# Mutating an antibody Fv against a Nitrospirota globin

The target is a globin from Nitrospirota: MSDVLKSFQRVRHQGLAEKFYEALLQADPRIKMMFKNTNFERQRELFVHGVLMLIEYANGKTLGEMAIKRLGELHSRRKMSVPPDLYPIWVNCLVETLAKLDPEFSPALDRQWRETLQKGLDVMTRMY

The starting Fv, with each chain numbered sequentially: VH: EVQLEQSGAELMKPGASVKISCKATGYIYPFLFIEWIKQRPGHSLEWIGEIDVVIGTTYYNEKVKGKVTFTADASSNTAYMQLSSLTSEDSAVYYCARSLVTTKYWGQGTTLTVSS VL: DIELTQSPATLSVTPGDSVSLSCRASQSIKDNLHWYQQKSHESPRLLIKYASTSVSGIPSRFSGSGSGTDFTLSINSVETEDFGVYFCQQVRNLQRTFGGGTKLDIK

Predicted structure:
Amino acid sequence: MSDVLKSFQRVRHQGLAEKFYEALLQADPRIKMMFKNTNFERQRELFVHGVLMLIEYANGKTLGEMAIKRLGELHSRRKMSVPPDLYPIWVNCLVETLAKLDPEFSPALDRQWRETLQKGLDVMTRMY
Amino acid sequence: EVQLEQSGAELMKPGASVKISCKATGYIYPFLFIEWIKQRPGHSLEWIGEIDVVIGTTYYNEKVKGKVTFTADASSNTAYMQLSSLTSEDSAVYYCARSLVTTKYWGQGTTLTVSS
Amino acid sequence: DIELTQSPATLSVTPGDSVSLSCRASQSIKDNLHWYQQKSHESPRLLIKYASTSVSGIPSRFSGSGSGTDFTLSINSVETEDFGVYFCQQVRNLQRTFGGGTKLDIK
């Protein structure tokens, strides 16, 4: 099991999704507007699912590969038109939240998380 | 809505093994985490562990190592818990629950009775 | 393991009373505490998450407070349907644990 997956399992039950969205909605006015009519109970489940897909993709799993291609299409100009310049903001909010929650968080784990997330987000960016 | 259906009650003899199932239905994501909880009559809830149904990764309470084995069938969204070498201390209601963000969705429970 | 101590073990009240149930952790768990209700012959039901956050579909008479080691579940104006057992659960680490429970009985 990768260090990133172990980190995620430690914090998944500590309110990761809730604290993440608190940070995300404050980070950029475009993001706050995109979520104005959102059911956050469901959105928090989709968030957990999306993070797992990014981890699985980075670990070379077929399920992760299929999922990231689907997420890339949904976020592309053909569907929801989520600008890829929002992805760095999303990553920063997630990693800053992880740093507050994970007692084993370190500069090494920060780098591992960012590298892991970036692999799938690069695919989604190219699919825009 | 997510629903968890567990297999029916079991009456077993000491020394036997039993396998309890938990099938998730309703709105299901590609990932499904099922945790298992034990409750002996008149006692509190005891966390046994959890399984990622899709990947098969398992996490056990240290106190149940050697007693409990989790397995899963991702194609049917079903988790299984096997209890081995049954004793009267294993007599309990066993719940499965979905643990993606919080533990909101619970199965109905499976009563296991171990008697000589 | 992180131990959770619930008190009192049993609480006898008349419908309409307001009550408070205590859960104390053996070490700080921040806000990583959930409250559950279990009625006779039923599965547990999540009432409060992360010490004080409401859960959809739960009556507003249920509320939670506390952080660190000392936590309280409050029930304002107990109704006949509220009798049962209440459990706290810590989720601070992977080895999740429950308290011993508080039984809420009719007086």

All structures and binding effects described here are computed predictions, not measurements.

## 1. Heavy and light CDR1

Heavy Y29F and P30F with light D31E reduce predicted binding relative to the starting design, the first reference. Heavy Tyr29 hydrogen-bonds to target Glu45 and rests against Leu46 and His49, whereas phenylalanine, lacking the hydroxyl, retains only His49. Heavy Phe30 keeps target Met53 but trades His49 for Leu63 and Ala67, and light Glu31 preserves the salt bridge to target Lys19. The heavy-chain changes therefore seem the likelier cause.

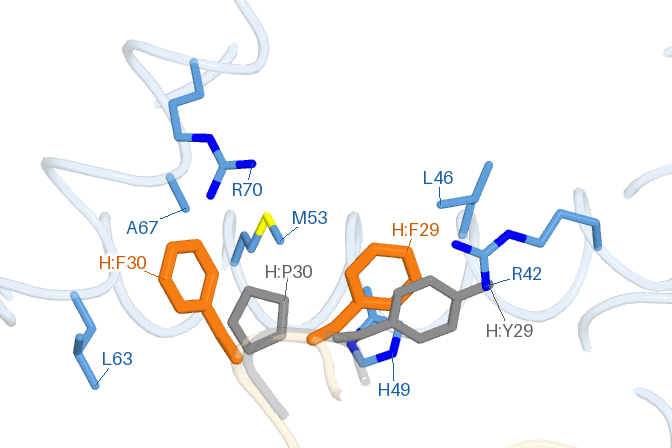
Heavy P30F and Y29F near target Leu46, His49, Met53 and Leu63, with old side chains gray, new ones orange and target residues blue. The close-ups each come from a single predicted structure, whose polar contacts are dashed; the text follows the consensus of the predictions, so the two can differ.

## 2. Heavy CDR1 and CDR3

Heavy Y27R, S99R and V101I bring a large predicted loss. In the reference, these positions contact target Arg42, Arg12 and Glu45, respectively. The mutant cannot be placed reliably, but putting two new arginines beside target arginines plausibly causes repulsion and crowding.

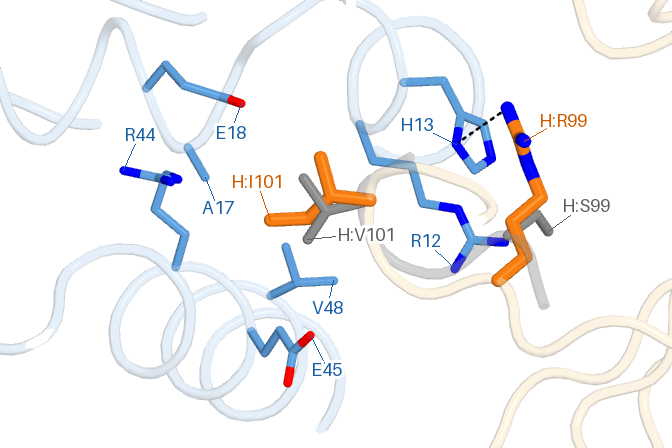
Heavy V101I and S99R with target Arg12, Arg44 and Glu45.

## 3. Heavy CDR1, light CDR1 and CDR3

The mutant with heavy Y27A, light K30R and light V91T scores above the reference and replaces it. Light Thr91 packs against target His13 as valine did, while adding a hydrogen bond to its backbone. Light Arg30 bonds to the backbone of target Lys100, which the lysine only grazed. These bonds may outweigh the hydrogen bond and packing with target Arg42 that disappear with heavy Tyr27.

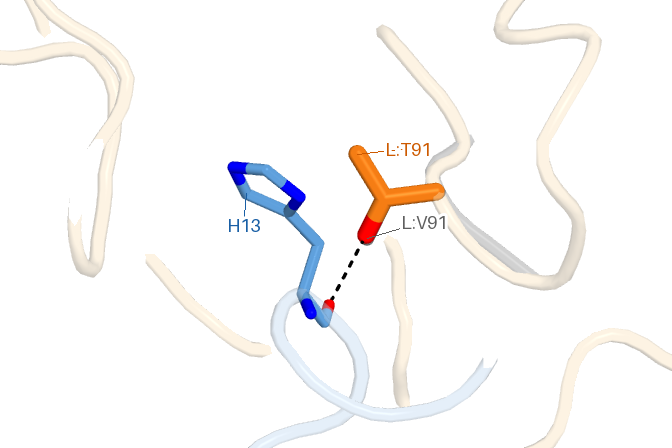
Light V91T beside target His13.

## 4. Heavy CDR3

Heavy V101L and T102D improve predicted binding, and both are carried forward. Heavy Val101 touches target Arg44 and Glu45, and the longer leucine also reaches Ala17 and Val48. Heavy Asp102 only brushes target His13, where threonine had no stable contact. Broader nonpolar packing may contribute, although the mutations are not tested separately.

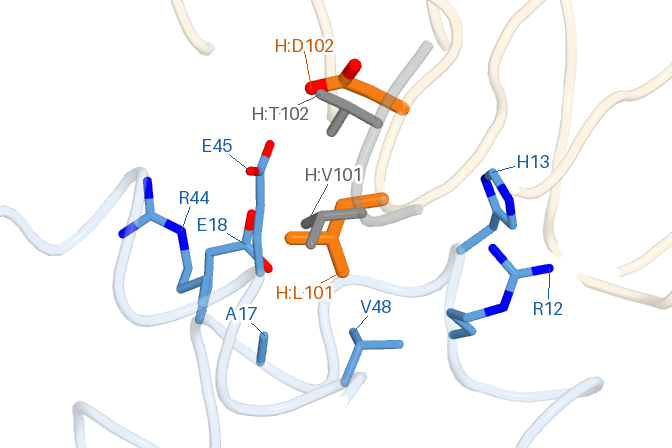
Heavy V101L and T102D among target His13, Ala17, Arg44, Glu45 and Val48.

## 5. Heavy and light CDR2

Heavy D52S with light S54L yields a predicted gain, making this mutant the reference. Neither new residue contacts the target steadily, and of the old pair only heavy Asp52 skimmed it, at Leu52. Elsewhere, heavy Pro30 exchanges target Leu46 for Met53, heavy Phe31 picks up target Glu56 and Leu63, and heavy Glu50 loses a hydrogen bond to target Gln9. The effect appears indirect, perhaps from removing a charge beside a nonpolar surface.

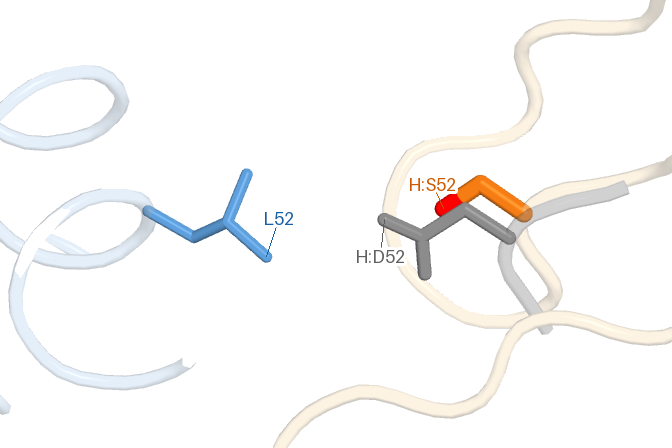
Heavy D52S near target Leu52.

## 6. Heavy and light CDR1

With heavy F33E and light R30Y, predicted binding is greatly reduced. Heavy Phe33 lies against target Gln9, Arg12 and Leu52; glutamate forms a salt bridge with Arg12 but abandons the other two. Light Tyr30 loses the bond to target Lys100, and heavy Leu101 leaves target Glu45 and Val48. The new charge pair apparently cannot repay these losses.

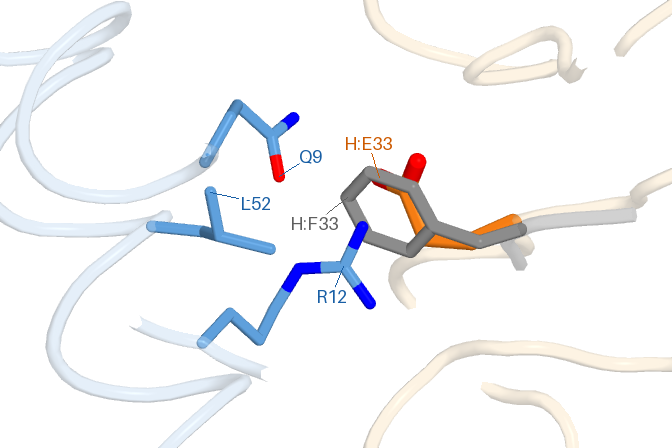
Heavy F33E with target Gln9, Arg12 and Leu52.

## 7. Heavy CDR1 and CDR3

Heavy P30L and L101K make a much poorer predicted binder. Heavy Leu30 gives up proline's packing against target His49 and Met53. Heavy Lys101 replaces leucine's contacts with target Arg44, Glu45 and Val48 with just a backbone hydrogen bond to Glu45, and heavy Asp102 approaches the like-charged target Glu41. Proline's rigidity may help hold CDR1 against the target.

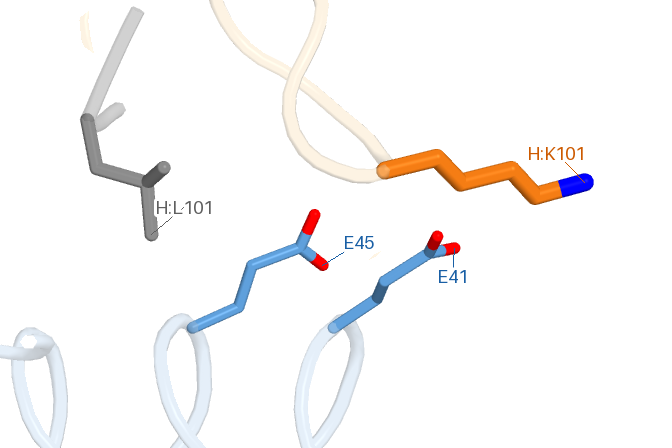
Heavy L101K near target Glu41 and Glu45, with the old binder laid onto the new pose.

## 8. Heavy CDR2 and CDR1, light CDR3

Combining heavy F33M, heavy E50N and light L94I gives a mutant that scores far below the reference. Its binding arrangement is too uncertain to read contacts from. In the reference, heavy Phe33 packs against target Arg12, heavy Glu50 pairs with its charge, and light Leu94 touches target Arg10. Removing both the ring and the countercharge may leave Arg12 poorly accommodated.

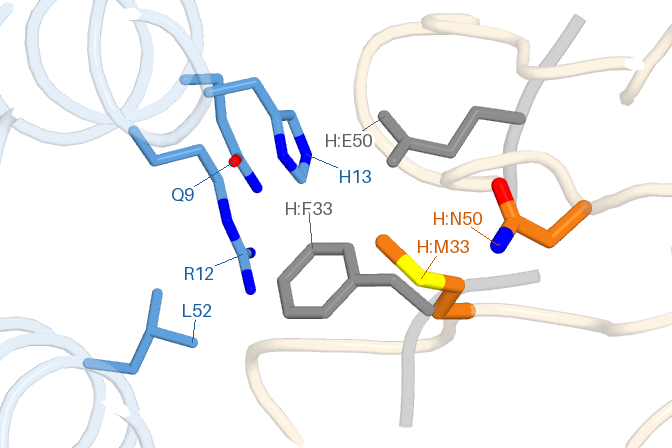
Heavy F33M and E50N around target Gln9, Arg12, His13 and Leu52.

## 9. Heavy CDR1 and CDR3

A predicted loss follows heavy F31Y, F33Y and D102E. Heavy Phe31 spans target His49, Leu52, Met53, Glu56 and Leu63, with a backbone hydrogen bond to His49, but tyrosine keeps only Leu52 and Met53. Heavy Tyr33 loses target Gln9, and heavy Glu102 sits near the acidic target Glu18 and Glu41. Poorly fitting hydroxyls and repulsion could both contribute, despite a new salt bridge from light Lys49 to target Glu18.

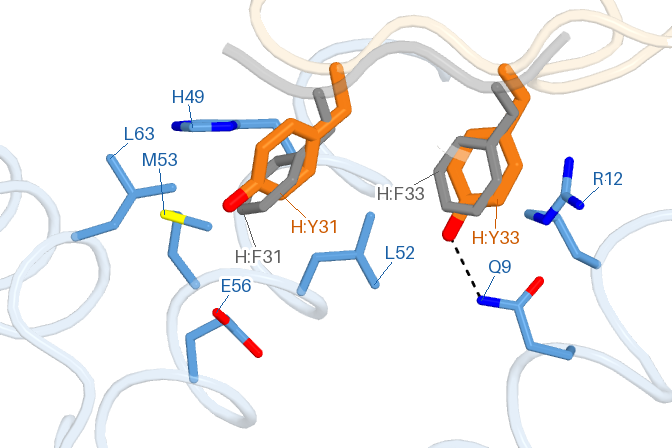
Heavy F31Y and F33Y with target Gln9, Arg12, His49, Leu52, Met53, Glu56 and Leu63.

## 10. Heavy CDR3 and CDR1

Heavy F33N, S99N and L100A sharply reduce predicted binding. All three original residues engage target Arg12, heavy Ser99 and Leu100 through backbone hydrogen bonds, and that leucine also covers target Glu45, Val48 and His49. No dependable model of the complex emerges, but replacing two large hydrophobic side chains probably strips away central packing.

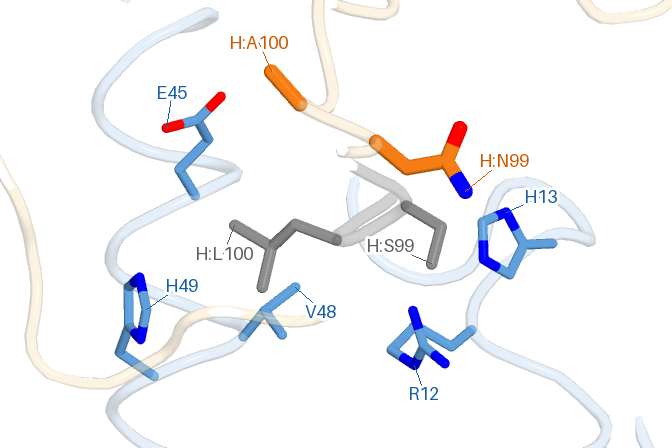
Heavy L100A and S99N near target Arg12, His13, Glu45, Val48 and His49, with the mutant laid onto the earlier design's pose.

## 11. Light CDR3

Light R92M and R96Y produce a large predicted loss. Light Met92 keeps the backbone hydrogen bond to target Gln14 but cannot make arginine's side-chain bond. Light Tyr96 still packs against target His13, without the former hydrogen bond. Light Arg30 gains a bond to target Gln14, but heavy CDR1 loses target Met53, Glu56 and Leu63. The missing polar contacts may matter, as may the ring's bulk.

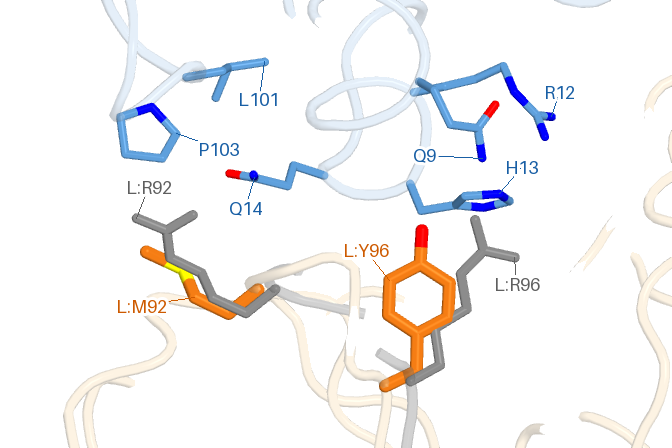
Light R96Y and R92M beside target Arg12, His13 and Gln14.

## 12. Heavy and light CDR3

Heavy L101S with light R96L leaves predicted binding essentially unchanged, and the reference stays. Heavy Ser101 sheds leucine's packing and only grazes target Glu18 and Arg44. Light Leu96 keeps touching target His13, losing the hydrogen bond but also removing a positive charge near target Arg12. That relief, with new bonds from heavy Glu50 to target His13 and heavy Ser99 to target Arg12, may offset the losses. Neither replaced residue appears indispensable.

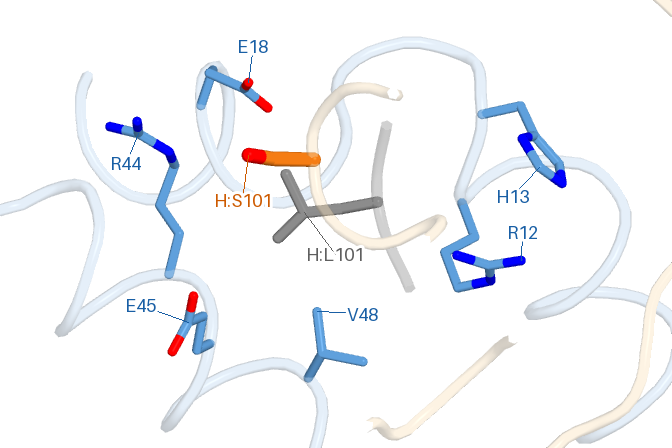
Heavy L101S among target Glu18, Arg44, Glu45 and Val48.

## 13. Light CDR1 and CDR3

The mutant carrying light N32D, R92Y and R96S is a far poorer predicted binder. Light Asp32 retains asparagine's packing against target Gln14, but light Tyr92 keeps only the backbone bond to it. Light Ser96 makes no lasting contact, leaving target His13, and heavy CDR1 again loses packing. Since position 96 accepts leucine in mutant 12, the loss of light Arg92, shared with mutant 11, is a plausible common cause.

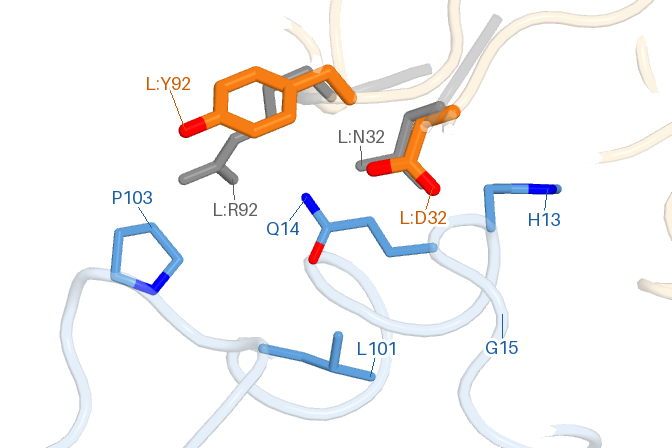
Light N32D and R92Y near target His13, Gln14 and Gly15.

## 14. Heavy CDR1 and CDR3

Heavy Y29E and L101W score below the reference. Heavy Glu29 touches target Leu46, whereas the reference's tyrosine only skims His49. Heavy Trp101 keeps target Arg44 and Glu45 but exchanges Val48 for Glu41, while heavy CDR1 loses target Leu52, Met53 and Glu56. The bulky indole, or the new charge beside a leucine, may shift the binder.

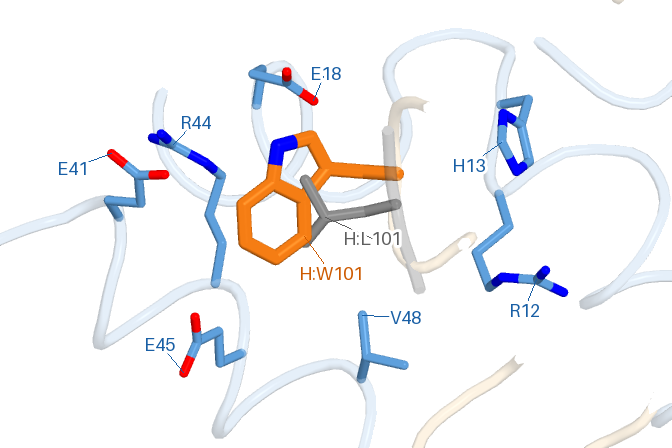
Heavy L101W with target Glu41, Arg44, Glu45 and Val48.

## The best design and the target's preferences

Mutant 5 is the best design overall, with a confidently modelled interface and a large predicted gain over the start. It carries heavy Y27A, D52S, V101L and T102D, and light K30R, S54L and V91T.

Its sequence is: VH: EVQLEQSGAELMKPGASVKISCKATGAIYPFLFIEWIKQRPGHSLEWIGEISVVIGTTYYNEKVKGKVTFTADASSNTAYMQLSSLTSEDSAVYYCARSLLDTKYWGQGTTLTVSS VL: DIELTQSPATLSVTPGDSVSLSCRASQSIRDNLHWYQQKSHESPRLLIKYASTLVSGIPSRFSGSGSGTDFTLSINSVETEDFGVYFCQQTRNLQRTFGGGTKLDIK

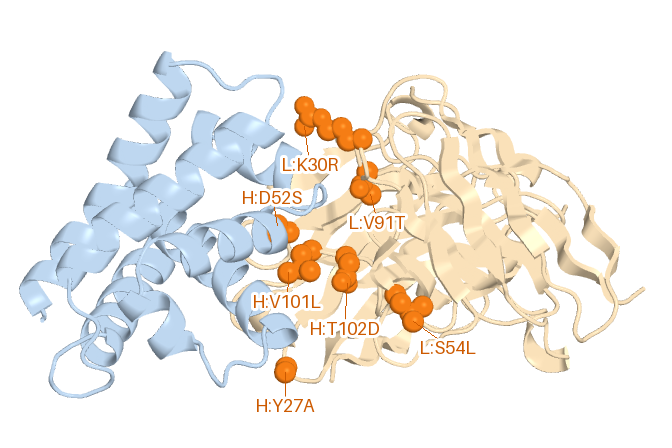
The final complex, with the target pale blue, the binder pale orange and side chains that differ from the start as orange spheres.

The predictions favor nonpolar side chains over target Val48, His49, Leu52 and Met53: proline at heavy 30, phenylalanine at heavy 31 and leucine at heavy 100. Leucine also suits heavy 101, though serine is tolerated alongside light R96L. Target Arg12 is best served in these models by the ring of heavy Phe33, the charge of heavy Glu50 and the backbone of heavy Ser99 and Leu100.

On the light chain, the favored residues are hydrogen-bond donors: Thr91 for target His13, Arg92 for target Gln14 and Arg30 for the backbone of target Lys100. Salt bridges from heavy Arg98, heavy Lys104 and light Asp31 to target Glu45, Glu41 and Lys19, respectively, complete the modelled interface.

Because mutations are always tested in groups, individual preferences remain inferences. The predictions argue against replacing heavy Pro30, heavy Phe33 or light Arg92, adding hydroxyls to the heavy CDR1 phenylalanines, enlarging heavy Ser99, placing lysine or tryptophan at heavy 101, or extending an acidic side chain toward target Glu18 and Glu41.